The binder covered a stretch of β-strands and adjoining loops on single-stranded DNA-binding protein, where exposed aromatic and aliphatic side chains lay among charged ones.

Target: MRGVNKVILVGTLGRDPETKTFPSGGSVTQFSIATSESWKDKNTGEPREETEWHRIVLNNRLGEVAQQYLKKGSKVYIEGSLRTRKWTDKEGVERYSTEVRGDSMQMLDSKGQSNSSGQNDYEPYAAAPQNNQAKSSSNNAPVQSSYSAGDLDDDLPF

Starting minibinder: SDELSDEQFETGNFFFYYYVEYVYGDGGFVFNEEFRRVLREMFEKDFSEEQFERFIEIMEKYYYAQ

Folding the sequences together gives this model.
Amino acid sequence: MRGVNKVILVGTLGRDPETKTFPSGGSVTQFSIATSESWKDKNTGEPREETEWHRIVLNNRLGEVAQQYLKKGSKVYIEGSLRTRKWTDKEGVERYSTEVRGDSMQMLDSKGQSNSSGQNDYEPYAAAPQNNQAKSSSNNAPVQSSYSAGDLDDDLPF
Amino acid sequence: SDELSDEQFETGNFFFYYYVEYVYGDGGFVFNEEFRRVLREMFEKDFSEEQFERFIEIMEKYYYAQ
Repeated sequence: MRGVNKVILVGTLGRDPETKTFPSGGSVTQFSIATSESWKDKNTGEPREETEWHRIVLNNRLGEVAQQYLKKGSKVYIEGSLRTRKWTDKEGVERYSTEVRGDSMQMLDSKGQSNSSGQNDYEPYAAAPQNNQAKSSSNNAPVQSSYSAGDLDDDLPF
Repeated sequence: SDELSDEQFETGNFFFYYYVEYVYGDGGFVFNEEFRRVLREMFEKDFSEEQFERFIEIMEKYYYAQ
């Protein structure tokens, strides 16, 4: 019997990604992202917030892109599937870790976007030639903001 | 020292099992000297030498206890 195993997450990295490269080629990258939920407590009216951490695992080129462009504090969109890994800790106790095996990723930060700017602001000015028009149009060729495993073989036409 | 934090150990364990699965799949894996050498290189920046020896000792122990 088949089913659906699909996870979609938008969250913020808690630490820089870690990548290991295998001697025979190939690689794996992992990092954790936080998702948070906010609401008002129905009894007190106080704001409440809960945070959940998700371990993300990316293989090969997708992981290499994450390693290259993501860092602590980066915001990312991830699609993947759940997998639970059993392991034994250093005292011999069996543990379980649930991971998201990512198959596509979209970076949600502006390239080089700083933490220092108010991120909801747009430039307030709107007259004719704004200096920013030229800059924004010329600067954005380099980096895709979204990736999937198939798309990352863009080395391709020979 | 050779002490491993829980986070260090869990992270090492994660990469250990992914590497074993990637190279050996379901068969033929052996804790031999070549395997240990590869892992030492893989974790060179994550563990001190003493930490690595402790890590691999624990991993080998539980692999053969099964």

All structures and outcomes here were computed predictions, not measurements, and real binding may differ.

The binder's first helix ran from target W87 and K90, across V28 and V57, to F22. Its second helix met target K20 and P23, and its third reached T88. Each candidate was made from the parent, the best design so far, initially the starting sequence.

The F9R and D46V candidate was expected to bind far less tightly than the parent. Binder F9 had rested against target W87, D89 and K90, and binder D46 had paired with target K20. Either loss could have mattered, but no reliable pose emerged.

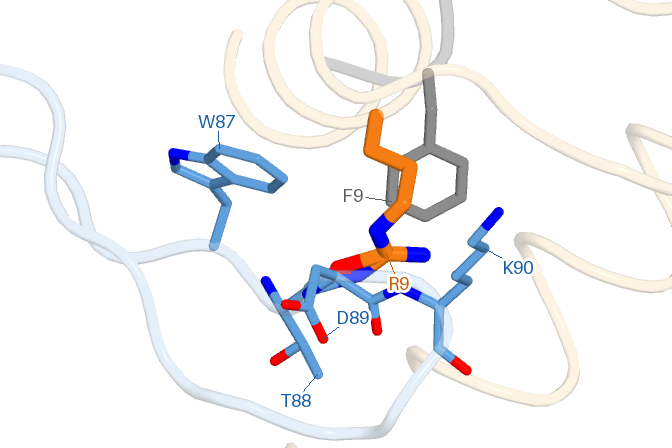
F9R is shown by target W87, D89 and K90, with the old side chain gray, the new one orange and target residues blue. In every panel, a dashed line is a polar contact in that particular model; the text goes by what most predictions agree on, which may be fewer bonds.

F15R with E21Y was predicted to reduce affinity sharply. Binder F15 had lain over target E18, K20, V28 and Q30, while binder E21 formed a salt bridge with target R83. The edits removed both that ring and that negative charge, and the binder's placement became uncertain.

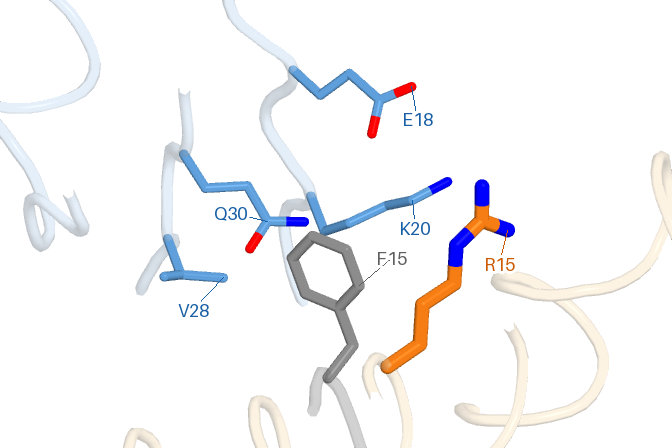
F15R is shown with target E18, K20, V28 and Q30.

Following S5D and F14I, the modelled complex was about equally stable, and the parent stayed. Binder position 5 still only grazed target K90. I14 touched target Q30 and R55 but gave up V28, V57, R85 and E99. Binder Y17 and Y18 picked up the last two, perhaps compensating.

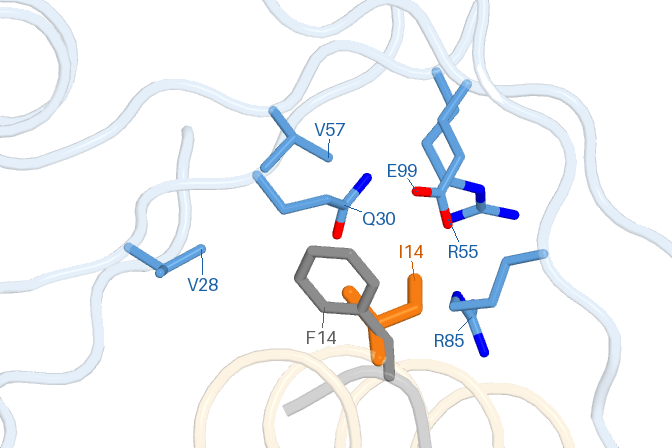
F14I is shown among target V28, Q30, R55, V57, R85 and E99.

The F15K and M42D candidate was expected to bind much more weakly. Binder F15 and M42 had both leaned on target K20, with M42 also against target F22. Charged replacements probably suited this packing poorly, though no dependable pose showed how.

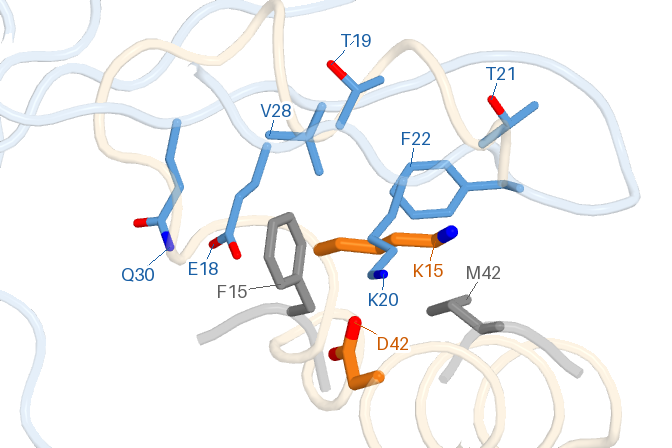
F15K and M42D are laid onto the parent's pose near target K20, F22 and V28.

F15S with Y18R was predicted to lower affinity greatly, leaving no clear binding position. Both original rings had covered target V28, and binder Y18 also reached target V57, so the pair plausibly uncovered a hydrophobic patch.

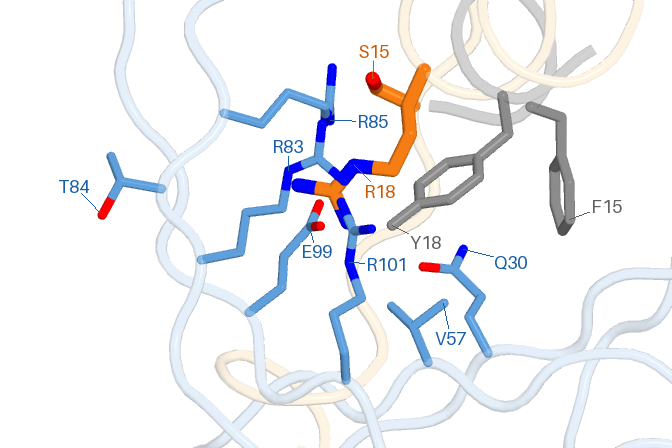
Y18R and F15S are laid onto the parent's pose near target Q30, V57, R83 and E99.

After S5T and Y19F, computed stability was about the same, and neither edit was kept. Binder T5 stayed peripheral, and binder Q66 gained a hydrogen bond to target T88. F19 met target F22 and P23 as tyrosine had, suggesting that the hydroxyl was dispensable.

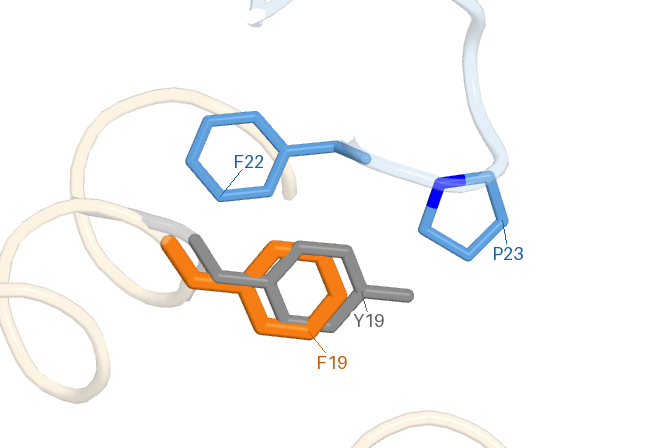
Y19F is shown beside target F22 and P23.

The L4R and Y17D candidate was expected to bind far less tightly and could not be placed reliably. Binder L4 had made a backbone hydrogen bond with target K90, and binder Y17 merely brushed target R85. These sparse contacts did not explain so large a loss.

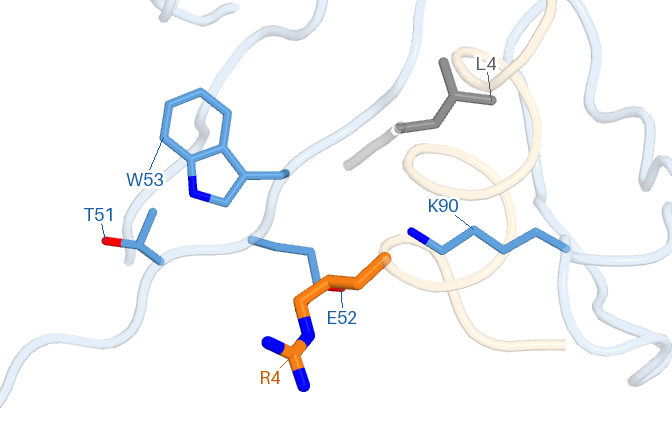
L4R is laid onto the parent's pose, with target T51, E52, W53 and K90 drawn.

T11E with F15W was predicted to enhance affinity greatly, and this candidate became the parent. W15 kept the old ring's contacts and extended to target T19. E11, where threonine had hardly reached the target, formed a salt bridge with target R55 despite nearby E18. Binder Y18 gained a hydrogen bond to target E99, while binder E7 and E10 lost their salt bridges. The broader ring and new charge pair may both have helped.

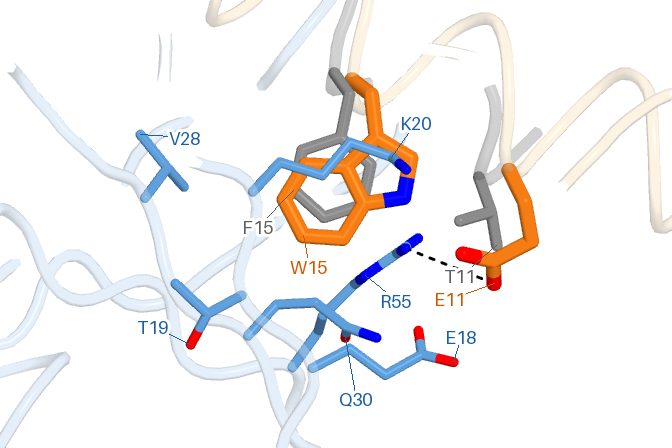
F15W and T11E are shown with target E18, T19, K20, V28, Q30 and R55.

Following W15Y and Y18Q, the modelled complex was about as stable as the parent's, so neither was kept. Y15 still covered target K20, V28 and Q30 and hydrogen-bonded to E18. Q18 left target V57, kept V28, and switched its hydrogen bond from E99 to R101. The new bonds may have offset the lost packing and the loss of binder E11's salt bridge.

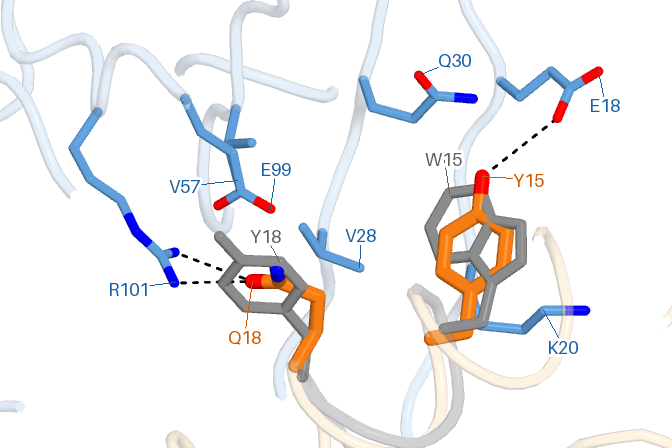
W15Y and Y18Q are shown with target E18, V28, V57, E99 and R101.

The F9E and Y62H candidate was expected to bind much less tightly. E9 kept its neighbours and gained a salt bridge to target K90, but sat near the like charge of target D89. H62 held target T88 and lost G92. Trading a ring for a carboxylate beside target W87 may have cost more than the bridge returned.

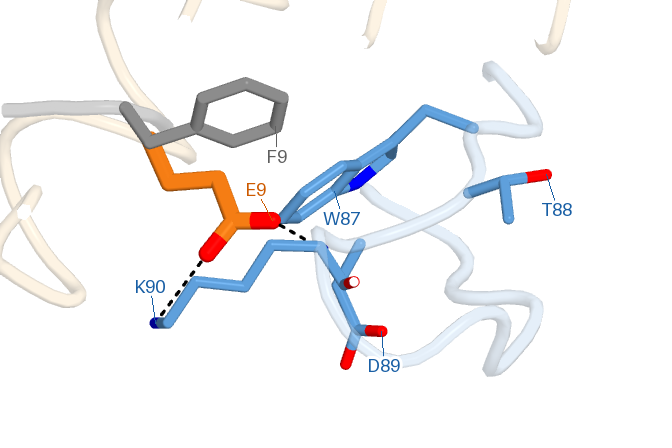
F9E is shown with target W87, T88, D89 and K90.

Y22M with V23T was predicted to improve affinity, and both were carried forward. Binder M22 retained target F22 and G26 and added S27, V28 and N59, perhaps because a flexible chain followed the surface better. T23 offered a hydroxyl that hydrogen-bonded to target S24, which valine had scarcely touched.

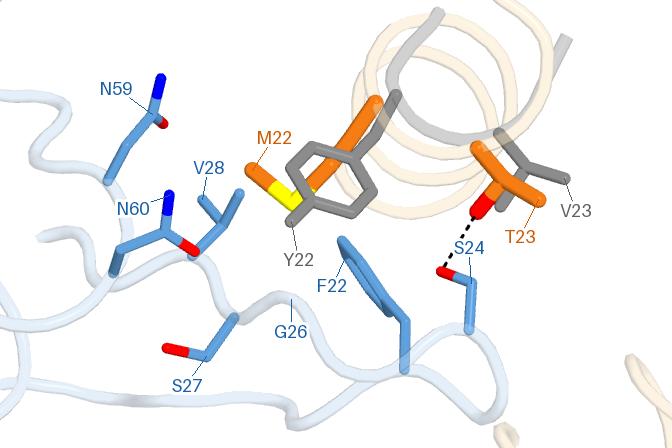
Y22M and V23T are shown with target F22, S24, G26, S27, V28 and N59.

After N13L and Y19D, the computed complex was far less stable, with no trustworthy pose. Binder N13 had hydrogen-bonded to target R85, which a leucine side chain cannot do. Binder Y19 had rested on target F22, an unlikely partner for aspartate.

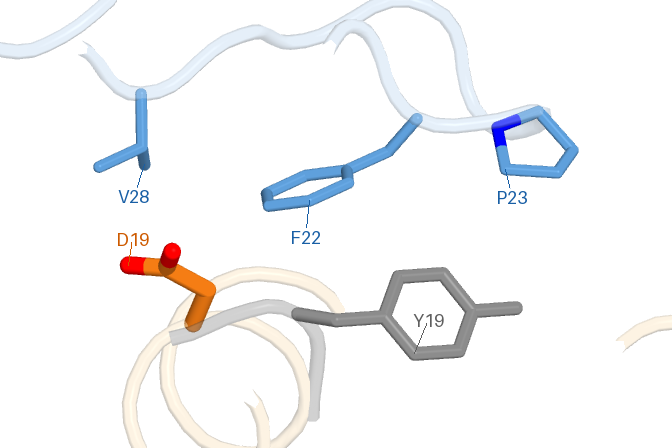
Y19D is laid onto the parent's pose near target F22, P23 and V28.

The D6N and F14W candidate was expected to bind far more weakly. N6 lost the salt bridge to target K90. W14 left target R85 and hydrogen-bonded to E99, while binder Y18 lost its own bond there and binder E21 its bridge to target R101. The larger ring may have disturbed its neighbours.

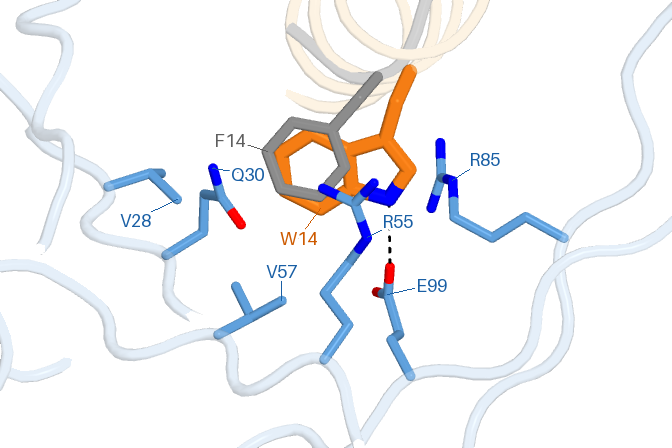
F14W is shown among target Q30, R55, V57, R85 and E99.

D6N with Y62R was predicted to cut affinity sharply. R62 hydrogen-bonded to the backbone of target T88 and D89 instead of G92, and N6 again lacked the bridge to target K90. Two large losses sharing D6N suggested that this bridge mattered, although the edit was never tried alone.

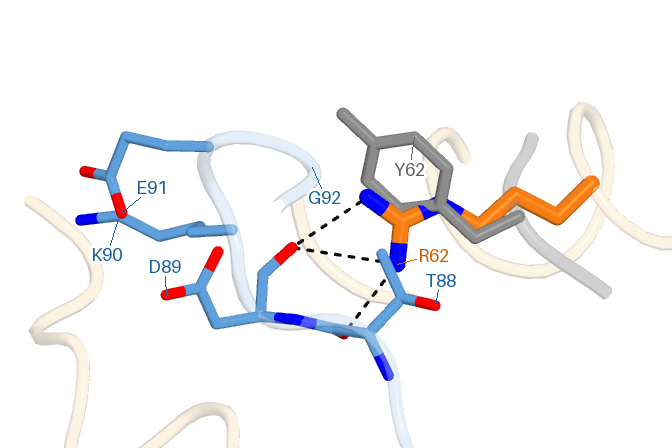
Y62R is shown with target T88, D89 and G92.

Following E10L and F43V, the modelled complex was much less stable. L10 still touched target W87, but the shorter V43 no longer reached target K20, and binder N13 and F14 both lost hold of target R85. Losses at either site could have been responsible.

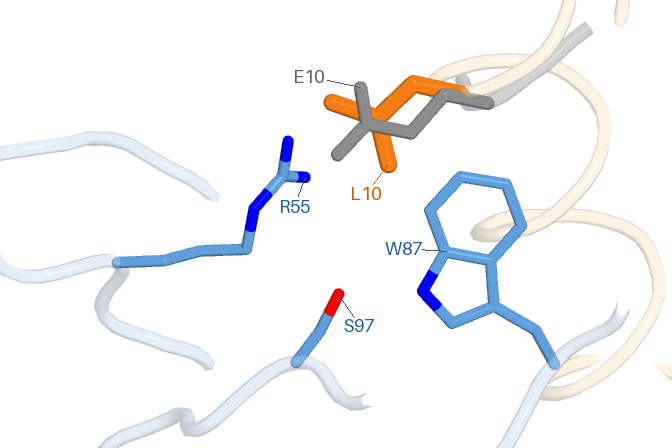
E10L is shown with target R55, W87 and S97.

The M22Y and M42I candidate was expected to bind about as tightly as the parent, which remained. Restoring tyrosine gave up target S27, V28 and N59, while I42 kept target K20 and F22 and added P23, possibly balancing the loss.

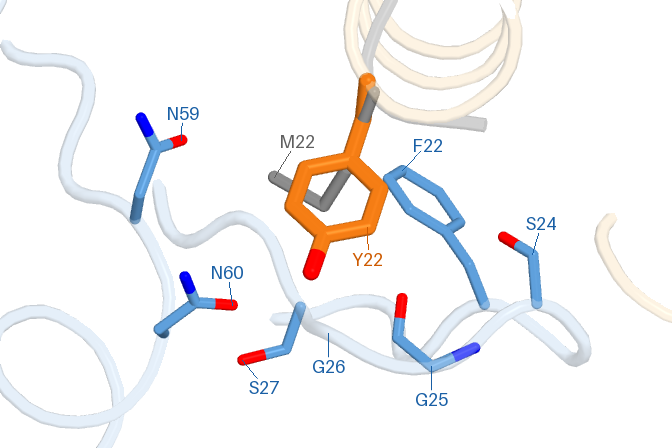
M22Y is shown with target F22, G26, S27 and N59.

Y17D with Y62Q was predicted to enhance affinity, and both were kept. D17 added a salt bridge to target R85, and Q62 moved its hydrogen bond from the backbone of target G92 to that of T88. Histidine and arginine had also bonded there in losing candidates, so that bond was no guarantee of a gain. The earlier loss with Y17D may have reflected L4R or the different parent.

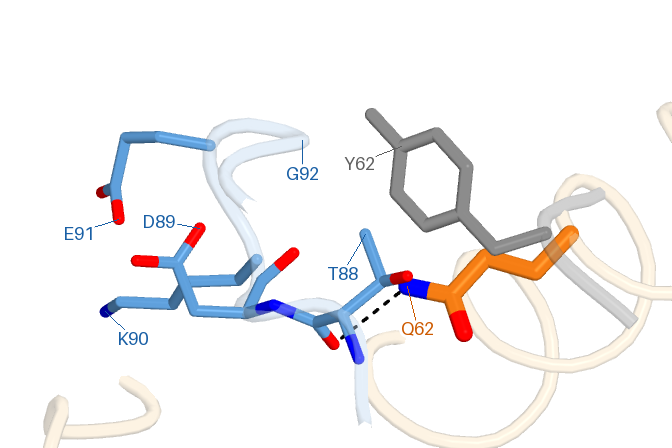
Y62Q is shown with target T88, D89 and G92.

This candidate was the best overall. It carried T11E, F15W, Y17D, Y22M, V23T and Y62Q and was predicted to bind far more tightly than the starting design.

Final design: SDELSDEQFEEGNFWFDYYVEMTYGDGGFVFNEEFRRVLREMFEKDFSEEQFERFIEIMEKQYYAQ

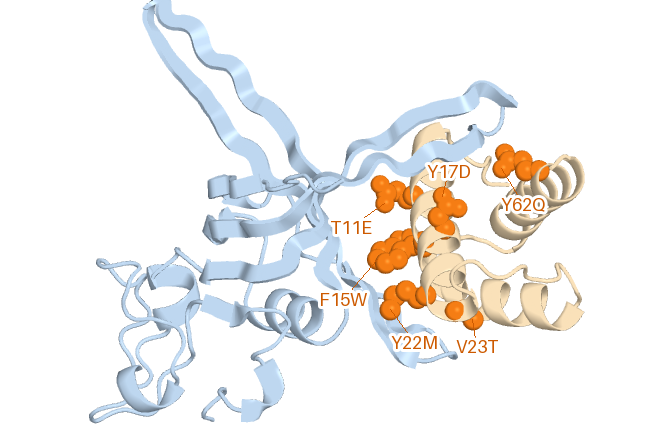
The final complex is shown with the target pale blue, the binder pale orange and the changed side chains as orange spheres.

The predictions favored an aromatic face on the binder's first helix: F9 against target W87, F14 over target V57, tryptophan or tyrosine at 15 over target K20 and V28, and tyrosine or phenylalanine at 19 against target F22. Binder positions 14 and 18 tolerated isoleucine and glutamine, respectively. Hydrophobic side chains at binder 22, 42 and 43 extended the cover over target F22 and K20.

Around this face, the predictions favored acids at binder 6, 11, 17, 21 and 46, facing target K90, R55, R85, R83 and K20, and neutral hydrogen-bonding groups at binder 23 and 62. Because edits came in pairs, these preferences were inferences. The changes to avoid appeared to be charges at binder 9, 15 or 19, loss of the acid at 6, tryptophan at 14, and a smaller side chain at 43.